Q: The face of soul4 considered here has a glutamate in an exposed strand, with a second glutamate three residues before it and an arginine right after it. What is being compared on this site?

A: Variants of a nanobody, a single-domain antibody that reaches its target mainly through three loops, CDR1, CDR2 and CDR3. The target is heme-binding protein soul4 from a cartilaginous fish. Structures and outcomes alike are computed, not measured: they are likely but unverified predictions from a structural model, and whether any of these designs really binds is unknown.

Q: Here are the two starting sequences, each numbered sequentially along its own chain.

Target, heme-binding protein soul4: MALITLEDLAELEEEDAVSAAPSNPEPMDEDEEQHNQLFAHWQSVANTHQVDLPREMMGPIQQLIRHNQVQEHVPYLPGTRFEKCNETAYEERLYPAGKWAYISRSEKLYEQSISMGFMKLMRYICSENSAGHHLGMTIPIINEIRIVTEGNCLTPEVVTAYYLPAVFQDQPPQPMDPDIEIVERQPMSVVTRVFFGTVNEEIILQEIQALTDLLGTTDAYSRDTYIIATYENPSVTQRRNEIWFIHTSQ

Starting nanobody: QVQLQESGGGLVQAGGSLRLSCAASGRTYDVSAMGWFRQAPGKEREFVTAIKLSDGDTNYADSVKGRFTISRDNAKNTAYLQMNSLKPEDTAVYYCAGTNKVRYGSEEDYRYWGQGTQVTVSS

Structure prediction before any mutation:
Amino acid sequence: MALITLEDLAELEEEDAVSAAPSNPEPMDEDEEQHNQLFAHWQSVANTHQVDLPREMMGPIQQLIRHNQVQEHVPYLPGTRFEKCNETAYEERLYPAGKWAYISRSEKLYEQSISMGFMKLMRYICSENSAGHHLGMTIPIINEIRIVTEGNCLTPEVVTAYYLPAVFQDQPPQPMDPDIEIVERQPMSVVTRVFFGTVNEEIILQEIQALTDLLGTTDAYSRDTYIIATYENPSVTQRRNEIWFIHTSQ
Amino acid sequence: QVQLQESGGGLVQAGGSLRLSCAASGRTYDVSAMGWFRQAPGKEREFVTAIKLSDGDTNYADSVKGRFTISRDNAKNTAYLQMNSLKPEDTAVYYCAGTNKVRYGSEEDYRYWGQGTQVTVSS
């Protein structure tokens, strides 16, 4: 039960920005204390979920805060929006072909898998790549999951994917970590629905059912593979997520 | 969970032609290249040809260049292998394979495999 998520990263950035306010310029002691507090916060989250936070994560965590102010969106072509009760119920999108960094984890809990996968991706983004420097964050980070058809539960495998920034799409930096693979995805049509708050298996299954009910009876979408897209940090009371259904004929 | 289904195998006389098809289903957005391998009885499986789905770039084993042509129909998630001027030495089980890796030139690059279709070339 140890998770480090994008929400945690964004929360830490906000805390670091607040703690960077005001007081007189001081020696390196203040910077070190802020970095130690940031690492301790991440370690507290990791301990809650029974995952070790390696010391190697200190650098990537610090660099993420420095670079998280400029975020590139994963490109897509918007499609139809469907409204119910004067609010957008869901939205169709076409994500074009592109290259992503993939990592797969199969821990006992969804939260553990995405935490462990994202820590490795952060190291790749920050420096453990052939370019040797921070590549820039893109949003959303996506987590691809599968459902056991008759059991209504997640399979253990979760694929966490980072879209490579446009400047690196033609020649992606090679990962140093052999668990990370650069893959090319073909165009993918999805229907998306926003939901807010904490994400775990129970919530994922509830959101799958909610979007299924809105779409009605159809064979247009995968019934065994779904995507959870993550945009915001956990300090936001109603932090934004999306559930994506994948169109089967694209 | 990508499924690949071959079709079009059979018996043909030397000098004849066959066209194999491989339809991909499931997570087809996760297939960036498709290829064909073959295995004759008692031999190791060998590369025949591959195509990158995004741009149509192709690669052929020397033994089939000029005789075999790979193509794709992205709307149908299907790759085709046109085999002309067939020789008895082309007799094998032909396997369709797919990958999402940027590299696709070697057997270890492929993640998804069909069950195979028999091609028999009689003299």

Which contacts does the starting design make?

A: The distinctive glutamate is the target's Glu184. In the starting model, the binder's CDR3 runs alongside it, with a backbone-to-backbone hydrogen bond from Asn100. Lys52 in CDR2 forms a salt bridge with the same glutamate, and Ser32 in CDR1 rests against it. Nearby, the binder's Arg111 pairs with the target's Glu181, Val102 touches Ile182, and Arg27 and Tyr29 both reach Glu144. This design is the first running best, and each variant is made from the running best of its moment.

Q: Take the mutation asparagine 100 to methionine, in CDR3. What does it do?

A: Asn100 lies against the target's Val183, besides its backbone hydrogen bond with Glu184. The mutation is strongly disfavored by the calculation, so Asn100 stays. The model cannot place the methionine with confidence, so its new contacts are unknown. A long, nonpolar chain probably suits this spot less well than a compact amide.

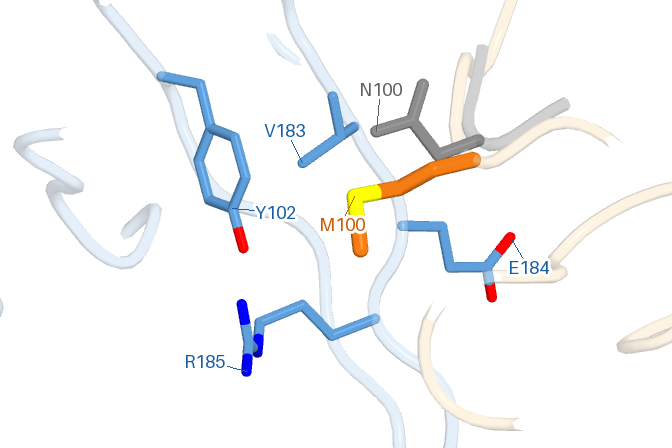
Asparagine 100 to methionine near the target's Val183 and Glu184, with the old side chain in gray, the new one in orange and the target's residues in blue. In every panel, a dashed line is a polar contact in that particular model; a bond that most other predictions lack is treated as absent in the text.

Q: And tyrosine 29 to threonine, in CDR1?

A: Tyr29 is a busy residue. It hydrogen-bonds to the target's Glu144, lies against Glu144, Arg185, Met188 and Ile246, and shares a backbone-to-backbone hydrogen bond with Gln186. For threonine the predicted effect is strongly negative, and the running best is unchanged. Here too the model gives no reliable placement for the new residue. Threonine keeps a hydroxyl but has no aromatic ring, and the loss of that broad surface is a likely reason.

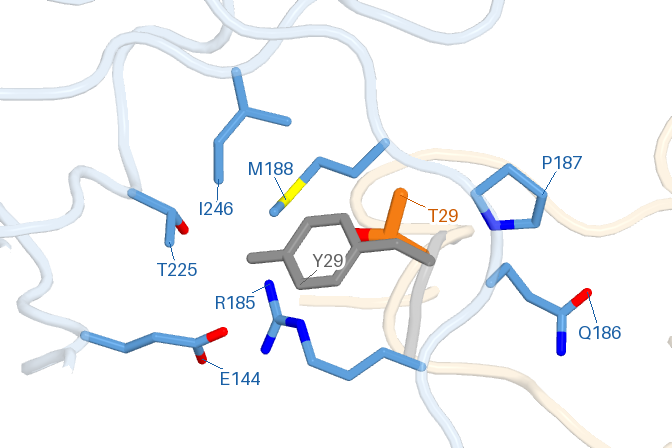
Tyrosine 29 to threonine, with the target's Glu144, Arg185, Gln186, Met188 and Ile246 among the residues drawn.

Q: Back at CDR3, what about asparagine 100 to tyrosine?

A: The residue being replaced is the same one that touches Val183 and pairs through its backbone with Glu184. Predicted affinity decreases sharply, and asparagine is retained. The position of the tyrosine is too uncertain in the model for its contacts to be read. Its large ring may simply be too big for a place that a small amide occupies.

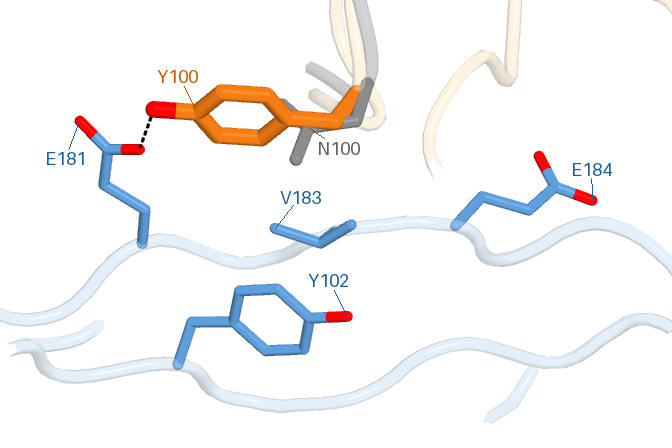
Asparagine 100 to tyrosine, with the target's Tyr102, Glu181, Val183 and Glu184 drawn.

Q: Two residues further along CDR3, valine 102 becomes leucine. What follows?

A: Val102 touches only the target's Ile182 in the running best. The mutation is favored by the calculation, so Leu102 is carried forward into the new running best. The leucine still meets Ile182 and now also reaches Lys99 and Pro172. One more carbon in a nonpolar side chain offers more surface to these neighbors, which probably accounts for the gain.

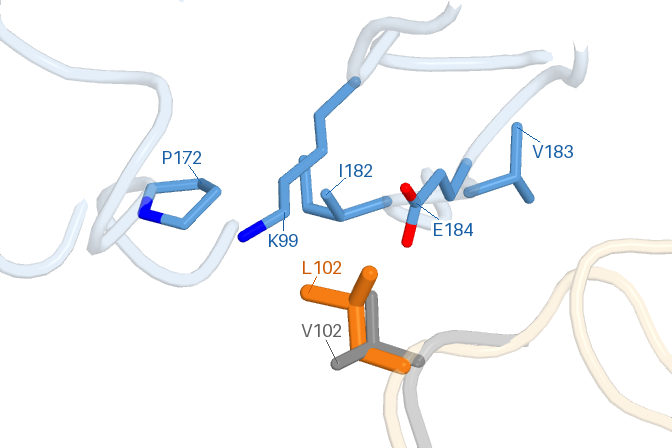
Valine 102 to leucine, with the target's Lys99, Pro172 and Ile182 among the residues drawn.

Q: With Leu102 in place, lysine 52 in CDR2 is changed to serine. How does that fare?

A: Lys52 forms a salt bridge with the target's Glu184. Even so, the predicted effect of the serine is positive, and Ser52 joins Leu102 in the running best. Ser52 itself makes no lasting contact with the target, while the binder's nearby Ser54 gains a hydrogen bond to Gln186. That new bond may help, but the contacts do not fully explain why giving up a pair of opposite charges is predicted to pay.

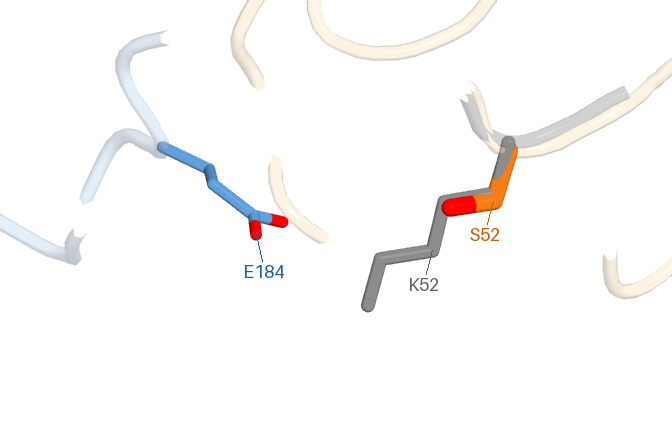
Lysine 52 to serine, with the target's Glu184 drawn.

Q: Now leucine 102 to tyrosine. What changes?

A: Leu102 lies against the target's Lys99, Pro172 and Ile182. This variant is disfavored by the calculation, and leucine remains. Tyrosine touches the same three residues, so the contacts alone do not explain the drop. Its bulkier, partly polar ring may fit less comfortably among them than leucine does.

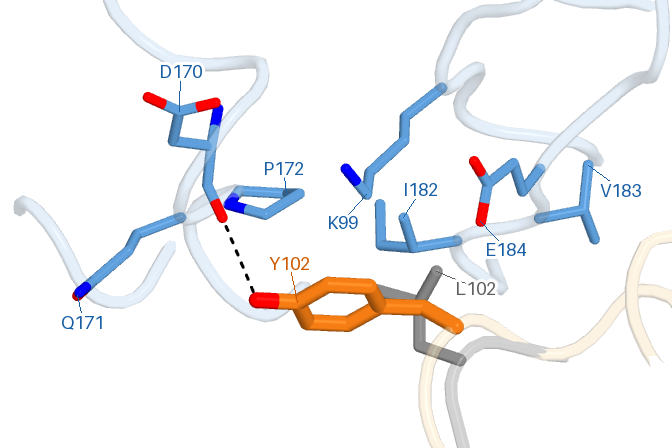
Leucine 102 to tyrosine, with the target's Lys99, Pro172 and Ile182 among the residues drawn.

Q: Tyrosine 29 to phenylalanine removes only a hydroxyl. Does it matter?

A: In the running best, Tyr29 still hydrogen-bonds to the target's Glu144, besides its broad contact with Glu144, Arg185, Met188 and Ile246 and its backbone pairing with Gln186. Predicted affinity decreases, so the tyrosine stays. Phenylalanine keeps the backbone pairing and the contact with Arg185, Met188 and Ile246, but it no longer touches Glu144. The binder's Arg27 forms a salt bridge with Glu144 instead, evidently without making up the difference. The missing hydroxyl is the likely cause, since phenylalanine has no polar group to offer the glutamate.

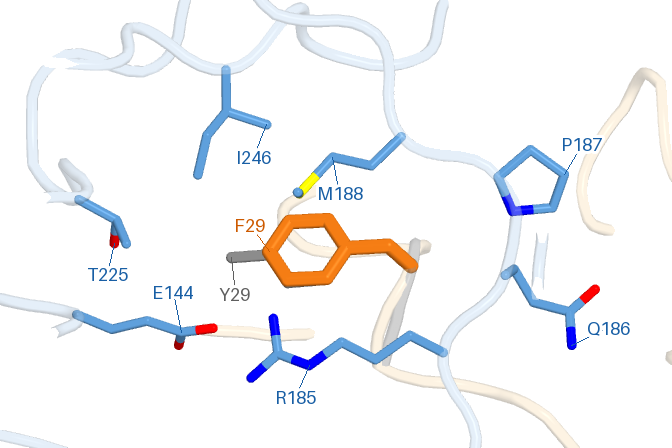
Tyrosine 29 to phenylalanine, with the target's Glu144, Arg185, Met188 and Ile246 among the residues drawn.

Q: What about histidine at the same place, tyrosine 29 to histidine?

A: The contacts at stake are the same: the hydrogen bond to Glu144, the ring's wide footprint and the backbone pairing with Gln186. The calculation disfavors this mutation as well, and Tyr29 is kept. Histidine holds on to the backbone pairing and still touches Met188 and Ile246, but loses both Glu144 and Arg185. Its ring is aromatic and polar but smaller than tyrosine's, which may be why it covers less of the site.

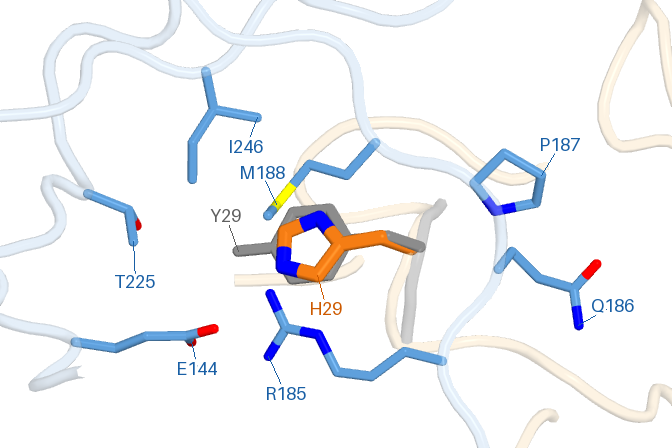
Tyrosine 29 to histidine, with the target's Glu144, Arg185, Gln186, Met188 and Ile246 among the residues drawn.

Q: At the far end of CDR3, arginine 111 is replaced by phenylalanine. What is the result?

A: Arg111 makes a salt bridge with the target's Glu181. The predicted effect of the mutation is negative, and the running best keeps its arginine. Phe111 finds no stable partner on the target. Elsewhere, the binder's Asp30 is no longer close to the like-charged Glu144, which might have been expected to help. The simplest inference is that an uncharged ring cannot replace a positive charge facing a glutamate.

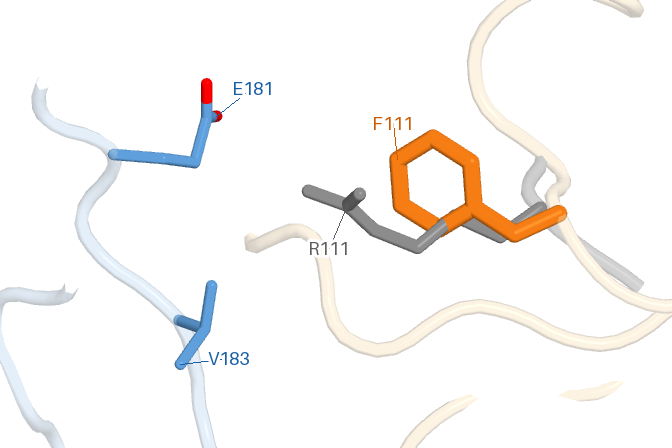
Arginine 111 to phenylalanine, with the target's Glu181 and Val183 drawn.

Q: Asp30 in CDR1 sits near a glutamate of the target. What if aspartate 30 becomes glycine?

A: Asp30 has two sides to it: it hydrogen-bonds to the target's Tyr102, yet its negative charge lies close to that of Glu144. Glycine is strongly disfavored by the calculation, and Asp30 remains. Gly30 makes no steady contact with the target, although Arg27 now forms a salt bridge with Glu144. Losing the hydrogen bond to Tyr102 probably costs more than the relief from like charges returns.

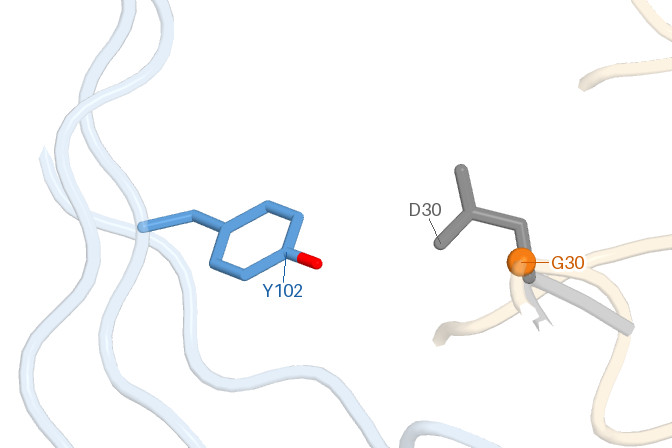
Aspartate 30 to glycine, with the target's Tyr102 drawn.

Q: Also in CDR1, serine 32 to leucine?

A: Ser32 rests against the target's Glu184 and Gln186. Predicted affinity falls steeply with leucine, so the serine is retained. The model offers no dependable position for Leu32, and its contacts cannot be described. A larger, nonpolar side chain is likely a poor match for two polar neighbors.

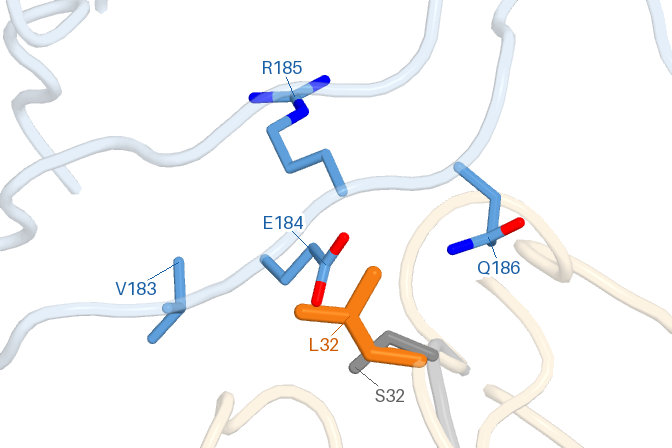
Serine 32 to leucine, laid onto the earlier design's pose, with the target's Val183, Glu184, Arg185 and Gln186 drawn.

Q: Between those two positions lies Val31. What does valine 31 to arginine do?

A: Val31 is only marginally in contact with the target, grazing Gln186. The mutation is disfavored by the calculation, and valine stays. The backbone of Arg31 hydrogen-bonds to Gln186, Arg27 pairs with Glu144, and the binder's Leu53 settles against Gln186. In exchange, Arg27 leaves Thr225, Ser54 loses its hydrogen bond to Gln186, and Asp30 moves away from Glu144. With gains and losses on both sides, the contacts do not single out a cause.

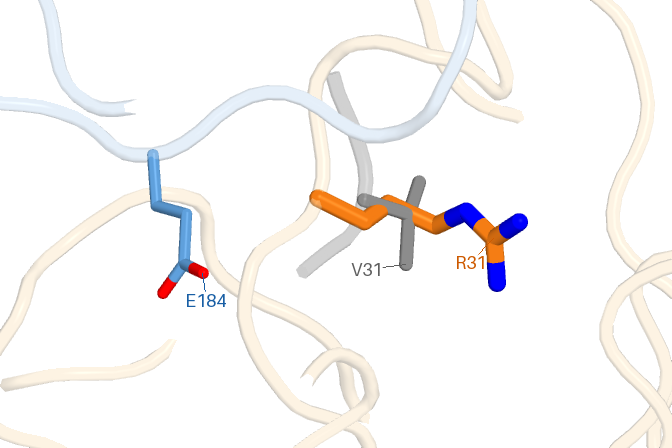
Valine 31 to arginine, with the target's Glu184 drawn.

Q: A smaller change in CDR3 is asparagine 100 to serine. Is it tolerated?

A: Asn100 contributes its contact with Val183 and the backbone pairing with Glu184. For serine the predicted effect is negative, and asparagine is kept. Yet Ser100 preserves both of those contacts. What disappears lies elsewhere: Asp30 loses its hydrogen bond to Tyr102 and its closeness to Glu144. Serine is small and polar but lacks asparagine's amide, so the amide itself may matter here, though the contacts do not show how.

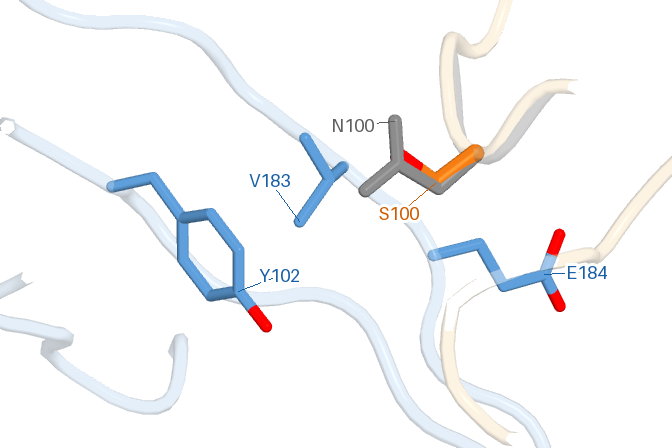
Asparagine 100 to serine, with the target's Tyr102, Val183 and Glu184 drawn.

Q: Aspartate 30 to tyrosine swaps a charge for a ring. How does it compare?

A: Asp30 brings its hydrogen bond to Tyr102 and its uneasy proximity to Glu144. The calculation disfavors the tyrosine, leaving the running best as it is. Tyr30 turns its attention to Glu144, touching it and hydrogen-bonding to it, while Arg27 forms a salt bridge with the same glutamate. These additions look attractive, but the bond to Tyr102 is gone, and that is the probable cost.

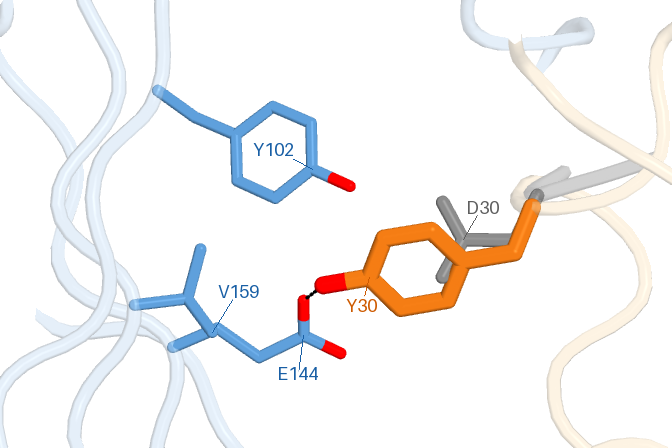
Aspartate 30 to tyrosine, with the target's Tyr102, Glu144 and Val159 drawn.

Q: Would a polar replacement suit position 32, as in serine 32 to asparagine?

A: Ser32 touches Glu184 and Gln186. Predicted affinity decreases markedly, and serine holds its place. Asn32 still lies against Glu184 and even hydrogen-bonds to Gln186, while Asp30 is no longer near Glu144. Nothing in these contacts accounts for so large a drop. Asparagine is bulkier than serine, so a limit on size is one possible reading.

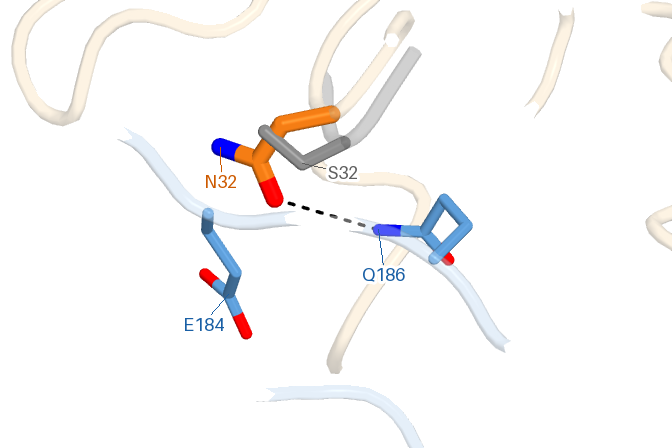
Serine 32 to asparagine, with the target's Glu184 and Gln186 drawn.

Q: And valine 31 to alanine?

A: Val31 has only its faint contact with Gln186 to lose. Even so, the variant is disfavored by the calculation, and Val31 stays. Ala31 grazes Gln186 much as before, and Arg27 gains a salt bridge with Glu144. The contacts leave this result unexplained.

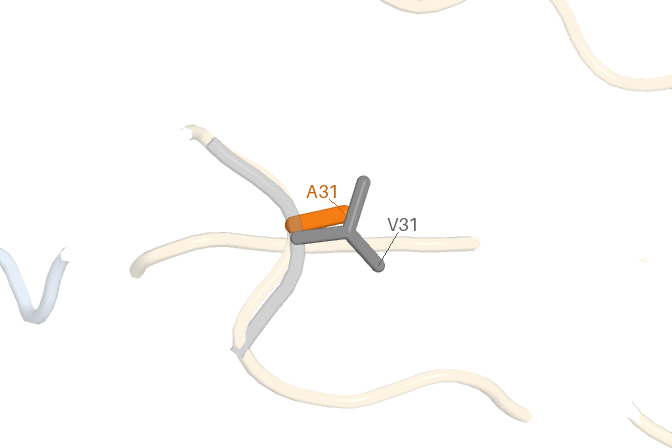
Valine 31 to alanine, where no target residue is close enough to be drawn.

Q: What if position 102 goes back, leucine 102 to valine, now with Ser52 present?

A: Leu102 covers Lys99, Pro172 and Ile182. The predicted effect of the reversal is negative, so the leucine stays. Val102 touches Lys99, Ile182 and Val183 but not Pro172, and Asp30 loses its hydrogen bond to Tyr102. The shorter side chain probably fills this nonpolar spot less well, in line with the earlier gain from valine to leucine.

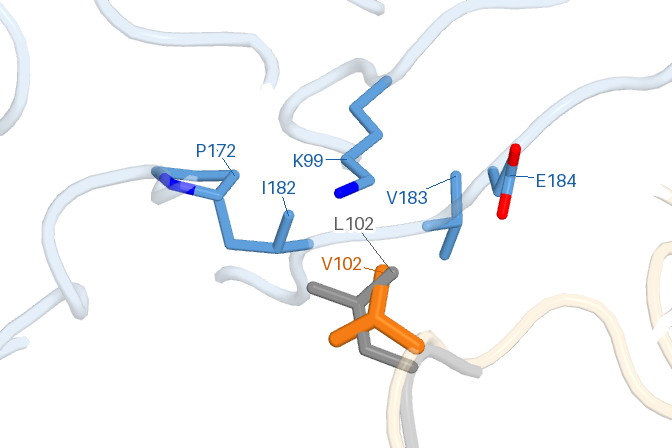
Leucine 102 to valine, with the target's Lys99, Pro172, Ile182 and Val183 among the residues drawn.

Q: Which design is the overall best?

A: It is the running best with Leu102 and Ser52, the only two changes from the start. Together they are strongly favored by the calculation over the starting design, and each is also favored when it is added.

Final nanobody: QVQLQESGGGLVQAGGSLRLSCAASGRTYDVSAMGWFRQAPGKEREFVTAISLSDGDTNYADSVKGRFTISRDNAKNTAYLQMNSLKPEDTAVYYCAGTNKLRYGSEEDYRYWGQGTQVTVSS

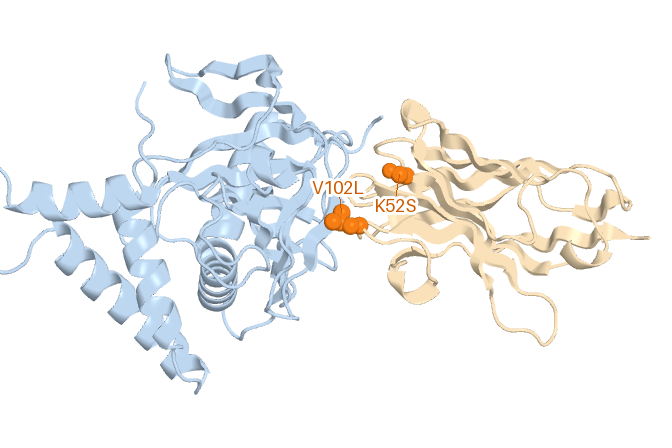
The whole final complex, with the target in pale blue, the binder in pale orange and the side chains that differ from the start as orange spheres.

Q: What, then, does this target want from a binder?

A: The predictions favor a large aromatic ring with a hydroxyl at position 29, where the target offers Glu144, Arg185, Met188 and Ile246; threonine, phenylalanine and histidine all fall short. Position 30 favors aspartate, whose bond to Tyr102 seems worth its closeness to Glu144. At position 32 a small serine is preferred, and both larger replacements are strongly disfavored.

In CDR3, position 100 favors asparagine over methionine, tyrosine and serine, even though serine keeps the same direct contacts. Position 102 calls for a mid-sized nonpolar chain: leucine does better than valine or tyrosine. Position 111 favors a positive charge facing Glu181, though only phenylalanine is tried against it.

Two lessons carry more doubt. Valine is preferred at position 31 for reasons the contacts do not reveal, and serine does better than lysine at position 52 despite losing a salt bridge. An added charge pair or hydrogen bond is therefore no guarantee of a better prediction. What the predictions advise against is giving up Tyr29's ring or hydroxyl, Asp30's bond to Tyr102, or the compact residues at positions 32 and 100.